A phenylalanine on a helix of the target, a protein adenylyltransferase, lies against three aromatic side chains of the starting antibody Fv. Every structure and every effect on binding described here is computed, not measured.

Target sequence: MPPKNLTKNSILKLLNAHRTDFKQYSVKKLGLFGSYLNGKPKKNSDIDLFVELEKPTFDNYMELKFLLEGIFSRKIDLVTEGALKPALKYIKKEAAYAEVA

Starting antibody: VH: QVQLVQSGAEVKKPGASVKVSCKAFGYTFTEYGIHWVRQAPGQGLEWVGWIYLKRGRTKYAQKFQGRVTMTRDTSISTAYMELSRLRSDDTAVYYCARGTLLGYSFTNDVWGQGTMVTVSS VL: DIQMTQSPSSVSASVGDRVTIACRASQDILGILNWYQQRPGKAPQLLIYAADTLESGVPSRFSGSGSGTDFTLTINSLQPEDFATYYCQQNKSGIPTFGGGTKLEIK

Modelled complex:
């Protein structure tokens, strides 16, 4: 069951509360996009997060994904920056960014 | 040089279990994932599940939940898939495939040769 | 689950032809789409990742395009070794799914 009252603001608050935990996985930017950013989530919507990693290794990605899924008790669609891919242009520009340490 | 080598073909009766192995060569086993994908004769590819080798954490396709177990032995760089309560429609070639991140896309860049599992009465 | 619809299911073509294979996702998968080639009796091999990036060693006659829900694989100037089955795969949701395959046969 997804947590009740999951909103743009509660997601960002939880991300900010964990900002030092993300540093160990080399997070430089972490931002919300998708339905929770636009205010139209369905009850079971996945949380869409954009991340930039200083060291974009498979391990850093997977450990961060597991941490985030633990925080939210939900599936996380975690999108890394791909160099120069069209799909990332609007996400990077429009995401609501959490604080990073 | 990077290679995945799977165990040999199996013939099983309905109701039995099968355990397929997948041994990795030429790379650091625990820095990647292993996916299991099957293909029934004349059919397409169907994802069964995967294991994150560093932690042994798994995720299975809903269709197989409760019948499949994926494990690994990091000391011999080997992953395993065990499928229980076999049915005739489990007859397929079972592939293991290395999981990695290329750009922002998860991919299966190295595949084993496949293991034929035949389930017949 | 994100469903992947691949078309056509089969196509007959001649050496030298240009072939386009389509793949549609049931929901937005951004550019998180891979293409695999499977020759008869062999394991699949990665061809294209991230919608449009060729894997190392893949000839330039292969190209991929698309984003969102609609993707294509194009093979220019078919060669004999290109007659195989092609699968698309998404992995945006953390549960990868494959298209049904397109069998490319020699005319």
């Amino acid at each position: 069951m997804p947590p009740k009252n999951l909103t743009k603001n509660s997601i960002l608050k939880l991300l900010n509360a964990h900002r030092t935990d993300f540093k160990q996985y080399s997070v430089k930017k972490l931002g919300l996009f998708g339905s929770y950013l636009n205010g139209k989530p369905k009850k079971n919507s996945d949380i869409d997060l954009f991340v930039e990693l200083e060291k974009p290794t498979f391990d850093n990605y997977m450990e961060l994904k597991f941490l985030l899924e633990g925080i939210f008790s939900r599936k996380i669609d975690l999108v890394t920056e791909g160099a120069l891919k069209p799909a990332l242009k609007y996400i990077k520009k429009e995401a609501a960014y959490a604080e990073v340490a | 040089q990077v290679q995945l080598v799977q165990s040999g073909a199996e013939v099983k009766k309905p109701g039995a279990s099968v355990k397929v192995s997948c041994k990795a060569f030429g790379y650091t086993f625990t820095e990647y994932g292993i996916h299991w994908v099957r293909q029934a004769p004349g059919q397409g590819l169907e994802w069964v599940g995967w294991i994150y080798l560093k932690r042994g954490r798994t995720k299975y396709a809903q269709k197989f939940q409760g019948r499949v177990t994926m494990t690994r032995d990091t000391s011999i760089s080997t992953a395993y898939m065990e499928l229980s309560r076999l049915r005739s429609d489990d007859t397929a070639v079972y592939y293991c495939a290395r999981g990695t991140l290329l750009g922002y896309s998860f991919t299966n860049d190295v595949w084993g040769q496949g293991t034929m599992v035949t389930v017949s009465s | 689950d994100i469903q992947m619809t691949q078309s056509p299911s089969s196509v007959s073509a001649s050496v030298g032809d240009r072939v386009t294979i389509a793949c549609r996702a049931s929901q937005d998968i951004l550019g998180i789409l891979n293409w695999y080639q499977q020759r008869p009796g062999k394991a699949p091999q990665l061809l294209i990742y991230a919608a449009d990036t060729l894997e190392s060693g893949v000839p330039s006659r292969f190209s991929g395009s698309g984003s969102g829900t609609d993707f294509t694989l194009t093979i220019n100037s078919l060669q004999p070794e290109d007659f195989a089955t092609y699968y698309c795969q998404q992995n945006k949701s953390g549960i990868p799914t494959f298209g049904g395959g397109t069998k490319l046969e020699i005319k």

Antibody residues are marked HC (heavy chain) or LC (light chain) and numbered sequentially along each chain, not by an antibody scheme. Unmarked residues, such as that phenylalanine, Phe58, belong to the target. Each design is made from the parent, the best design so far.

What happens with HC Thr100→Val and LC Asp52→Ser? The threonine only grazes Phe58, while the aspartate forms a salt bridge with Lys85 in a target loop.

Prediction: The design ranks worse, and the parent stays. The antibody cannot be placed reliably on the target, so no new contacts show whether the lost charge or the lost threonine hydroxyl matters.

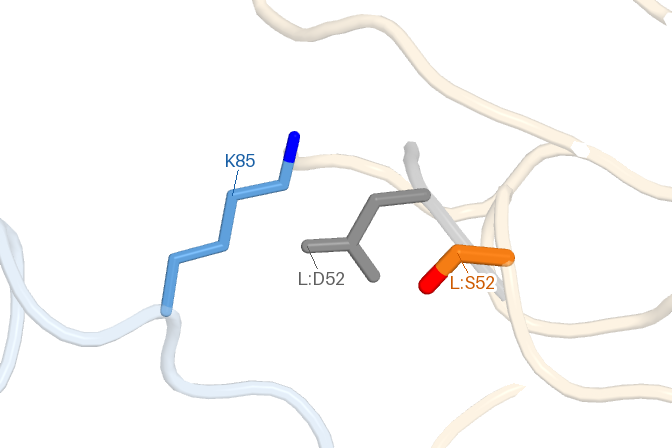
LC Asp52→Ser beside Lys85, with the old side chain gray, the new one orange and the target's residues blue. The close-ups each come from a single predicted structure, whose polar contacts are dashed; a bond that most other predictions lack is treated as absent in the text.

How do HC Gly33→Trp, HC Lys54→His and LC Leu30→Trp fare? The glycine brushes Phe58, the lysine brushes Asp59 and Glu63, and the leucine rests against Val79 and Ile91.

Prediction: Computed binding goes down, and the set is dropped. No dependable pose emerges. Two added tryptophans may crowd the interface, though neither is tested alone.

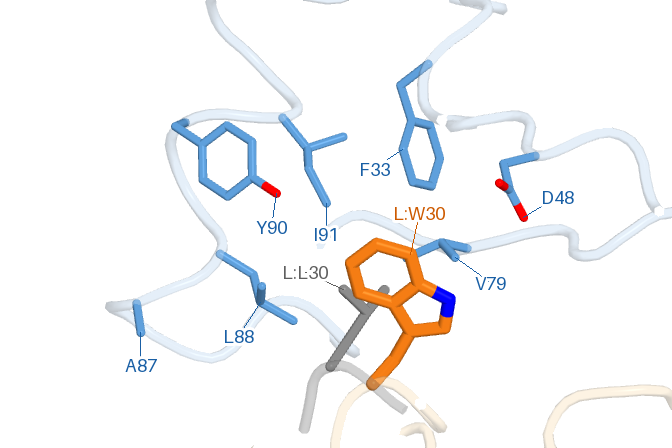
LC Leu30→Trp among target residues including Phe33, Val79, Leu88 and Ile91.

What follows from HC Tyr52→Asn, HC Arg57→Tyr and HC Leu101→Trp? The CDR-H2 tyrosine lies against Phe58, Met62, Glu63 and Phe66 and hydrogen-bonds to Asp59 and Glu63. The arginine meets Phe66, and the leucine meets Tyr61.

Prediction: This design ranks far lower and is discarded. Its pose is uncertain, but asparagine is probably too small to cover the helical surface as tyrosine does. The two new rings may also interfere.

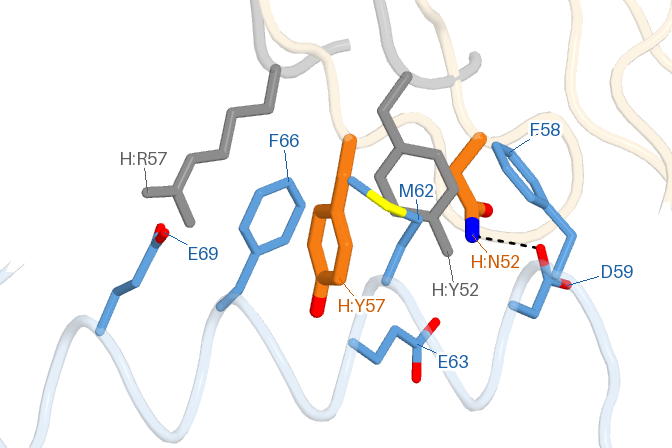
HC Tyr52→Asn and HC Arg57→Tyr opposite Phe58, Met62, Glu63 and Phe66.

What about HC Tyr52→His, HC Arg57→Asn and LC Asp52→Ala? These replace the same tyrosine, the arginine on Phe66 and the salt-bridge partner of Lys85.

Prediction: Predicted binding is greatly reduced, so the parent stands. There is no trustworthy pose to inspect. Histidine keeps a ring but lacks tyrosine's reach, which may contribute alongside the other two changes.

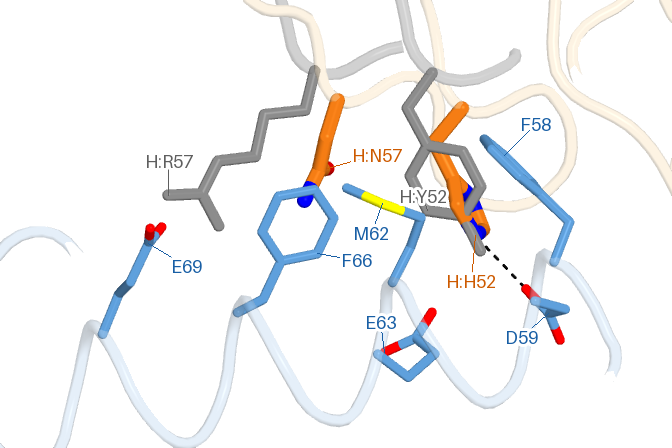
HC Tyr52→His and HC Arg57→Asn near Phe58, Asp59, Glu63 and Phe66.

Where do HC Arg57→Met and HC Gly99→Ile lead? The arginine leans on Phe66, and the glycine, in CDR-H3, scarcely reaches Phe58.

Prediction: The design ranks about level with the parent, which is retained. Methionine still covers Phe66 and isoleucine presses on Phe58, but HC Tyr52 loses its hydrogen bond to Asp59 and LC Leu30 leaves Ile91. The gains and losses may cancel.

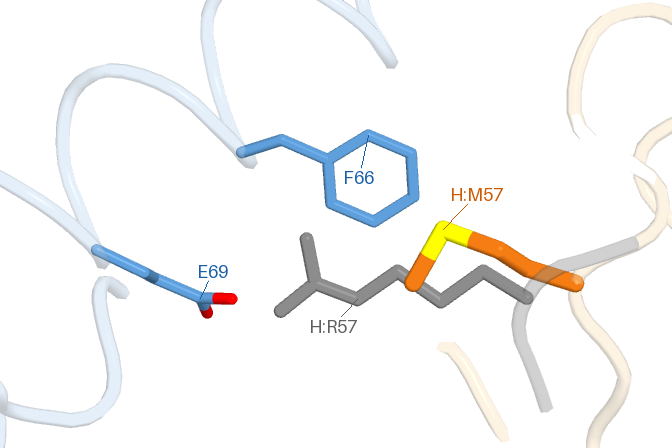
HC Arg57→Met beside Phe66 and Glu69.

What is the effect of HC Glu31→Asn with HC Phe106→Trp? The glutamate skims Phe58 and Asp59, while the phenylalanine nestles against Phe58, Tyr61 and Met62.

Prediction: Predicted binding is essentially unchanged, and neither substitution is kept. Asparagine stays peripheral, tryptophan holds the same partners and adds a hydrogen bond to Tyr61, and HC Lys54 settles against Asp59. The new bond may merely replace one with water.

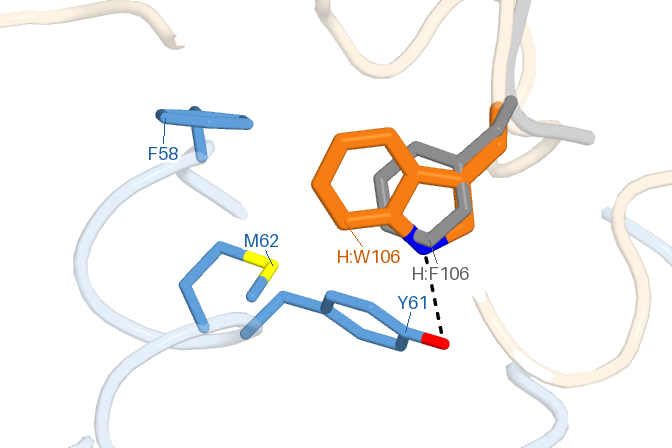
HC Phe106→Trp with Phe58, Tyr61 and Met62.

How does the antibody respond to HC Gly99→Glu and LC Gly94→Asp? The first glycine lightly touches Phe58, and the second, in CDR-L3, has no lasting target contact.

Prediction: The design ranks better and becomes the parent. Glutamate lies against Phe58, and aspartate forms a salt bridge with Lys65 despite the like charge of nearby Glu69. Both add contact where glycine has no side chain to offer, so either could account for the gain.

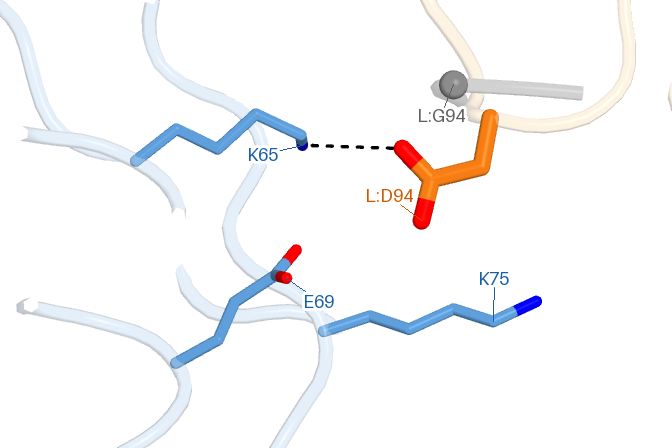
LC Gly94→Asp near Lys65, Glu69 and Lys75.

What comes of LC Gly31→Arg and LC Lys92→His? The glycine's backbone hydrogen-bonds to that of Ala83, and the lysine makes salt bridges with Asp48 and Asp77 on the target's strands.

Prediction: Computed binding goes down, and the pair is set aside. Arginine only skirts Ala83, and histidine hardly reaches Asp77 and Val79. Lys85 trades LC Asp52 for LC Asp28, and HC Phe106 leaves Met62. A shorter, mostly neutral histidine probably suits the acidic pair poorly, though the lost backbone bond could matter too.

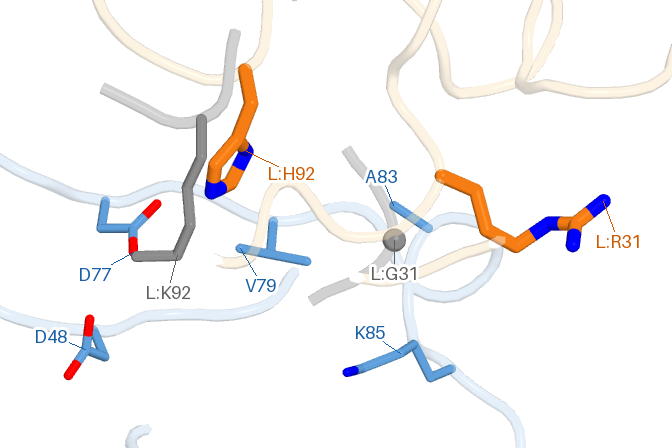
LC Lys92→His and LC Gly31→Arg with Asp48, Asp77, Val79 and Ala83.

What do HC Tyr52→Arg, HC Arg55→Leu and LC Ile32→Thr do? The tyrosine spans the helical face, the original arginine pairs with Glu63 and touches Phe66, and the isoleucine sits on Ala83.

Prediction: The design ranks far worse and is not kept. No reliable pose is found. Removing both the ring and the neighbouring salt bridge plausibly undermines CDR-H2's fit to the helix.

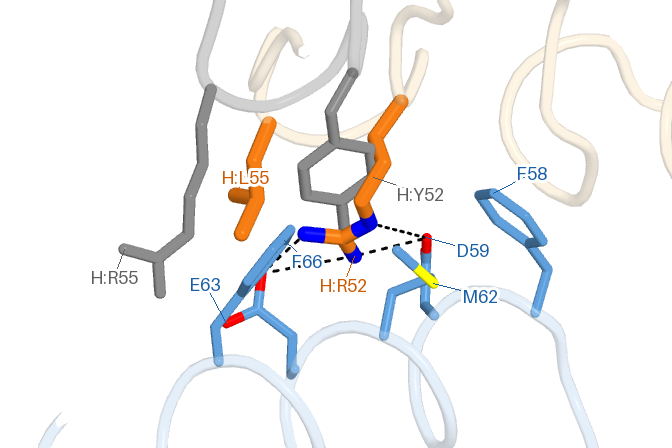
HC Tyr52→Arg and HC Arg55→Leu facing Phe58, Met62, Glu63 and Phe66.

How does a design with HC Glu99→Gly, HC Phe106→Leu and LC Ile32→Asn compare? In the parent, the glutamate contacts Phe58, the phenylalanine covers Phe58, Tyr61 and Met62, and the isoleucine meets Ala83.

Prediction: It ranks about the same, so the parent remains. Glycine and asparagine make only faint contact, and leucine keeps Phe58 and Tyr61 but not Met62. HC Trp50 gains contact with Phe58, perhaps compensating.

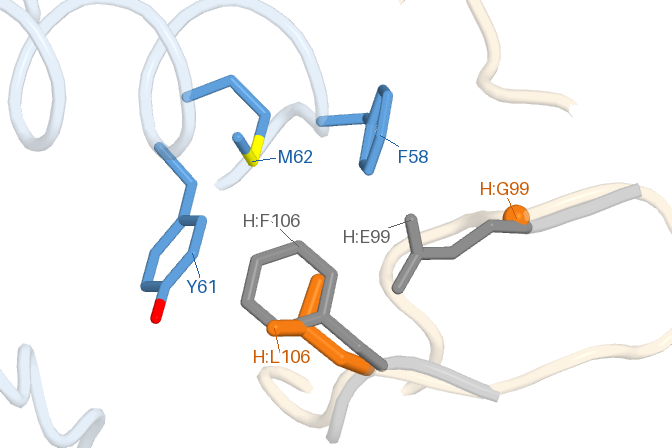
HC Phe106→Leu and HC Glu99→Gly around Phe58, Tyr61 and Met62.

What if LC Asp52→Ser is paired with LC Ile95→Pro? The aspartate bridges to Lys85, while the isoleucine makes no consistent contact.

Prediction: Predicted binding is improved, and both substitutions carry forward. Serine only grazes Lys85, and proline stays off the target. Elsewhere, HC Lys59 gains a salt bridge with Glu69 while nearing the like-charged Lys65, HC Tyr104 meets Ala83, and HC Arg55 leaves Phe66. Proline may favorably stiffen CDR-L3, but its effect is not isolated.

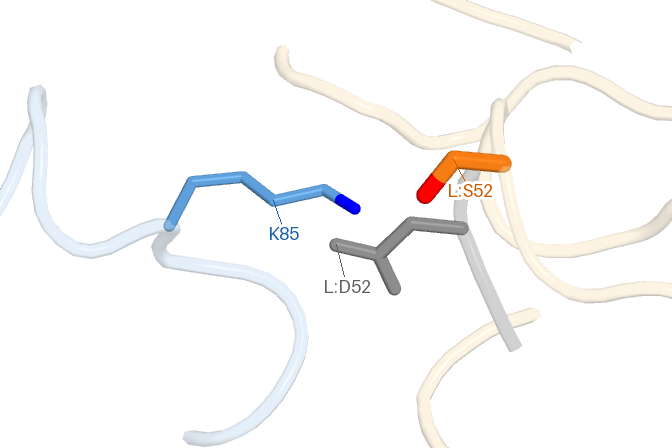
LC Asp52→Ser next to Lys85.

What results from HC Arg55→Asn, HC Glu99→Leu and HC Phe106→Val? The arginine pairs with Glu63, the glutamate touches Phe58, and the phenylalanine contacts Phe58, Tyr61 and Met62.

Prediction: Computed binding holds roughly steady, and the parent stays. Asparagine gives up the salt bridge, leucine maintains contact with Phe58, and valine retains only Tyr61. New contacts from HC Leu101 to Phe58 and from HC Tyr104 to Pro56 and Thr80 may make up the difference.

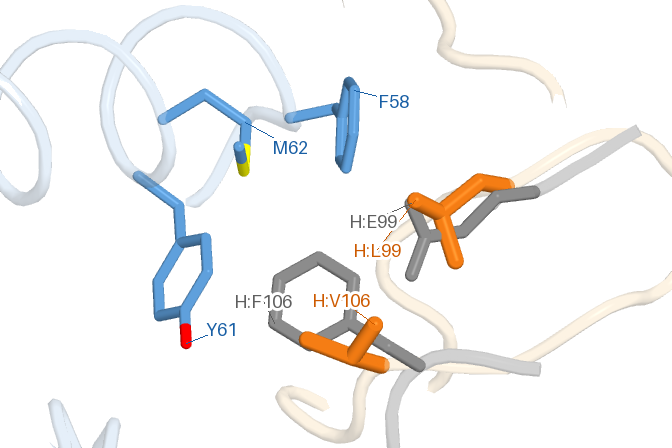
HC Phe106→Val and HC Glu99→Leu beside Phe58, Tyr61 and Met62.

How do HC Arg57→Leu and LC Lys92→Phe play out? The arginine rests on Phe66, and the lysine engages Asp48 and Asp77.

Prediction: Computed binding goes down sharply, and both are dropped. Leucine preserves the Phe66 contact, but phenylalanine finds no stable partner. Since the earlier design with HC Met57 holds level, losing the lysine's charge is the likelier cause.

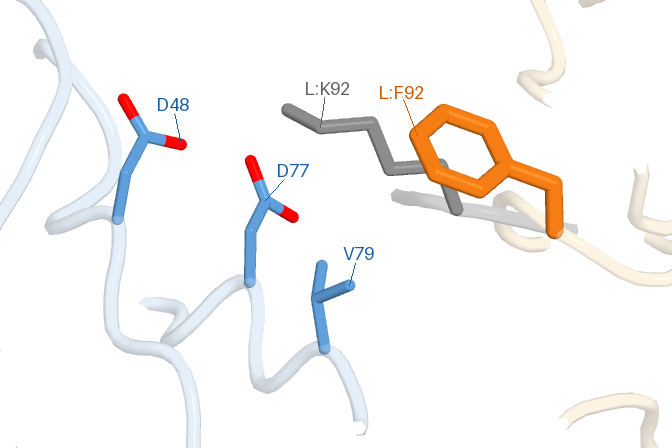
LC Lys92→Phe near Asp48, Asp77 and Val79.

What happens with HC Tyr52→Ser and LC Lys92→Ser? The tyrosine covers the helix from Phe58 to Phe66, and the lysine bridges the two strand aspartates.

Prediction: The design ranks far lower, leaving the parent in place. HC Ser52 keeps Phe58 and the bond to Asp59 but loses Met62, Glu63 and Phe66, while LC Ser92 just brushes Asp77. The antibody shifts, bringing HC Glu31 against Thr57 and the Phe58 backbone. Small, neutral serine seems unable to fill either role.

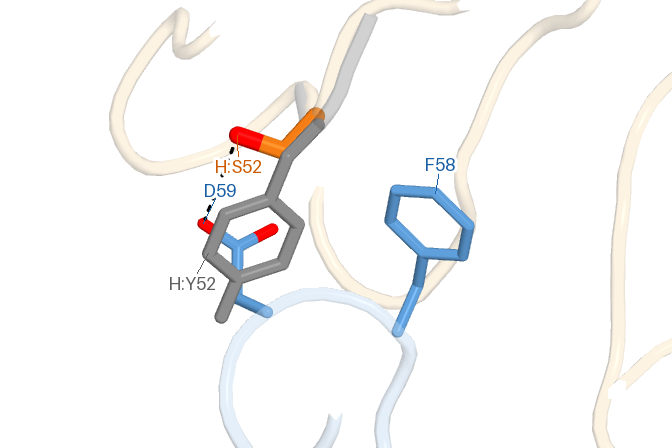
HC Tyr52→Ser with Phe58 and Asp59, the old antibody overlaid on the new pose.

What about HC Gly103→Asp, LC Ile32→Leu and LC Pro96→Thr? Only the isoleucine steadily touches the target, at Val79 and Ala83.

Prediction: Computed binding goes up, making this the parent. Aspartate skims Gly82, leucine keeps Ala83, and threonine has no regular partner. HC Leu101 exchanges Thr80 for Thr57, while HC Tyr104 leaves Ala83, meets Pro56 and gains a backbone hydrogen bond to Thr80. CDR-H3 may be better seated, though no single substitution can take the credit.

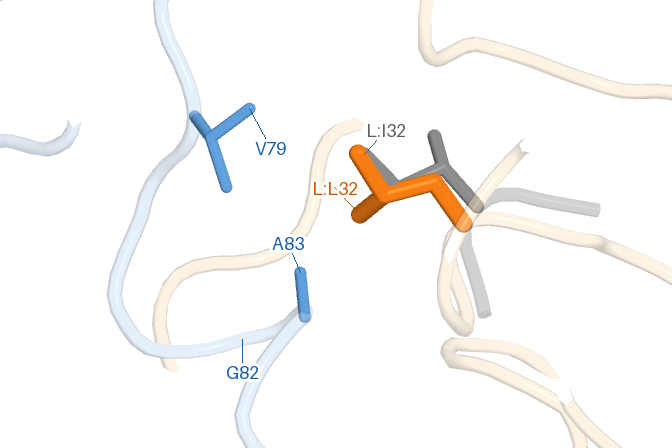
LC Ile32→Leu beside Val79, Gly82 and Ala83.

Where do HC Ser105→His and LC Thr53→Glu leave the design? The serine lightly touches Gly82, and the threonine hydrogen-bonds to Lys85.

Prediction: Predicted binding is about unchanged, and the parent is kept. Histidine rests on Ala83, glutamate forms a salt bridge with Lys85, and HC Lys54 pairs with Asp59, while LC Ser67 loses Leu88. The new ion pairs may barely repay the cost of shedding water.

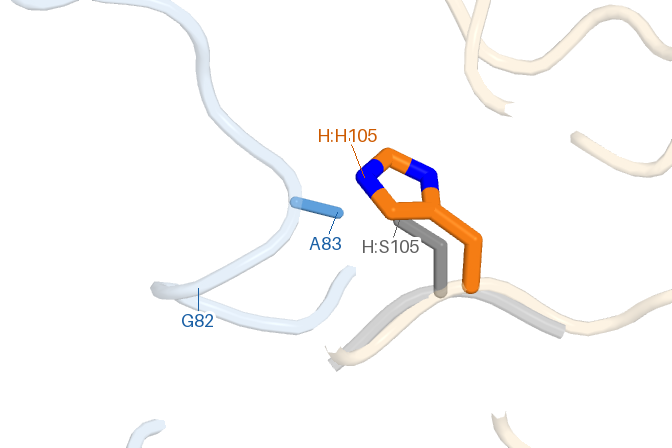
HC Ser105→His near Gly82 and Ala83.

The best design overall carries HC Gly99→Glu and HC Gly103→Asp with LC Ile32→Leu, LC Asp52→Ser, LC Gly94→Asp, LC Ile95→Pro and LC Pro96→Thr. It ranks far better than the start, and its interface is modelled with confidence.

Final antibody: VH: QVQLVQSGAEVKKPGASVKVSCKAFGYTFTEYGIHWVRQAPGQGLEWVGWIYLKRGRTKYAQKFQGRVTMTRDTSISTAYMELSRLRSDDTAVYYCARETLLDYSFTNDVWGQGTMVTVSS VL: DIQMTQSPSSVSASVGDRVTIACRASQDILGLLNWYQQRPGKAPQLLIYAASTLESGVPSRFSGSGSGTDFTLTINSLQPEDFATYYCQQNKSDPTTFGGGTKLEIK

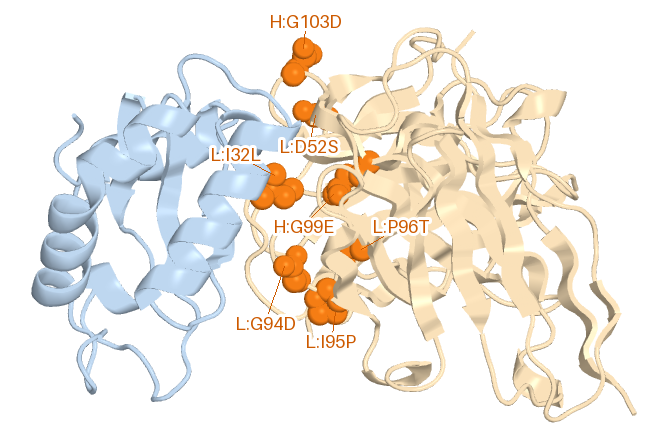
The final complex, with the target pale blue, the antibody pale orange and side chains that differ from the start as orange spheres.

What, then, does this target want from a binder? The predictions favor tyrosine at HC 52, with a ring for Phe58, Met62 and Phe66 and hydrogen bonds for Asp59 and Glu63, and a long, positive lysine at LC 92 for Asp48 and Asp77. Every design replacing either ranks lower, though always with other substitutions present. Around them, HC Trp50, HC Leu101, HC Tyr104 and LC Leu30 supply nonpolar contact.

The favored designs also place an acid at LC 94 opposite Lys65 and carry CDR3 changes that scarcely touch the target, each supported only as part of a group. HC 99 and HC 106 accept varied side chains, and a salt bridge to Lys85 appears dispensable. The predictions argue against giving up the central tyrosine or lysine, adding tryptophans together at HC 33 and LC 30, or assuming that another polar contact means tighter binding.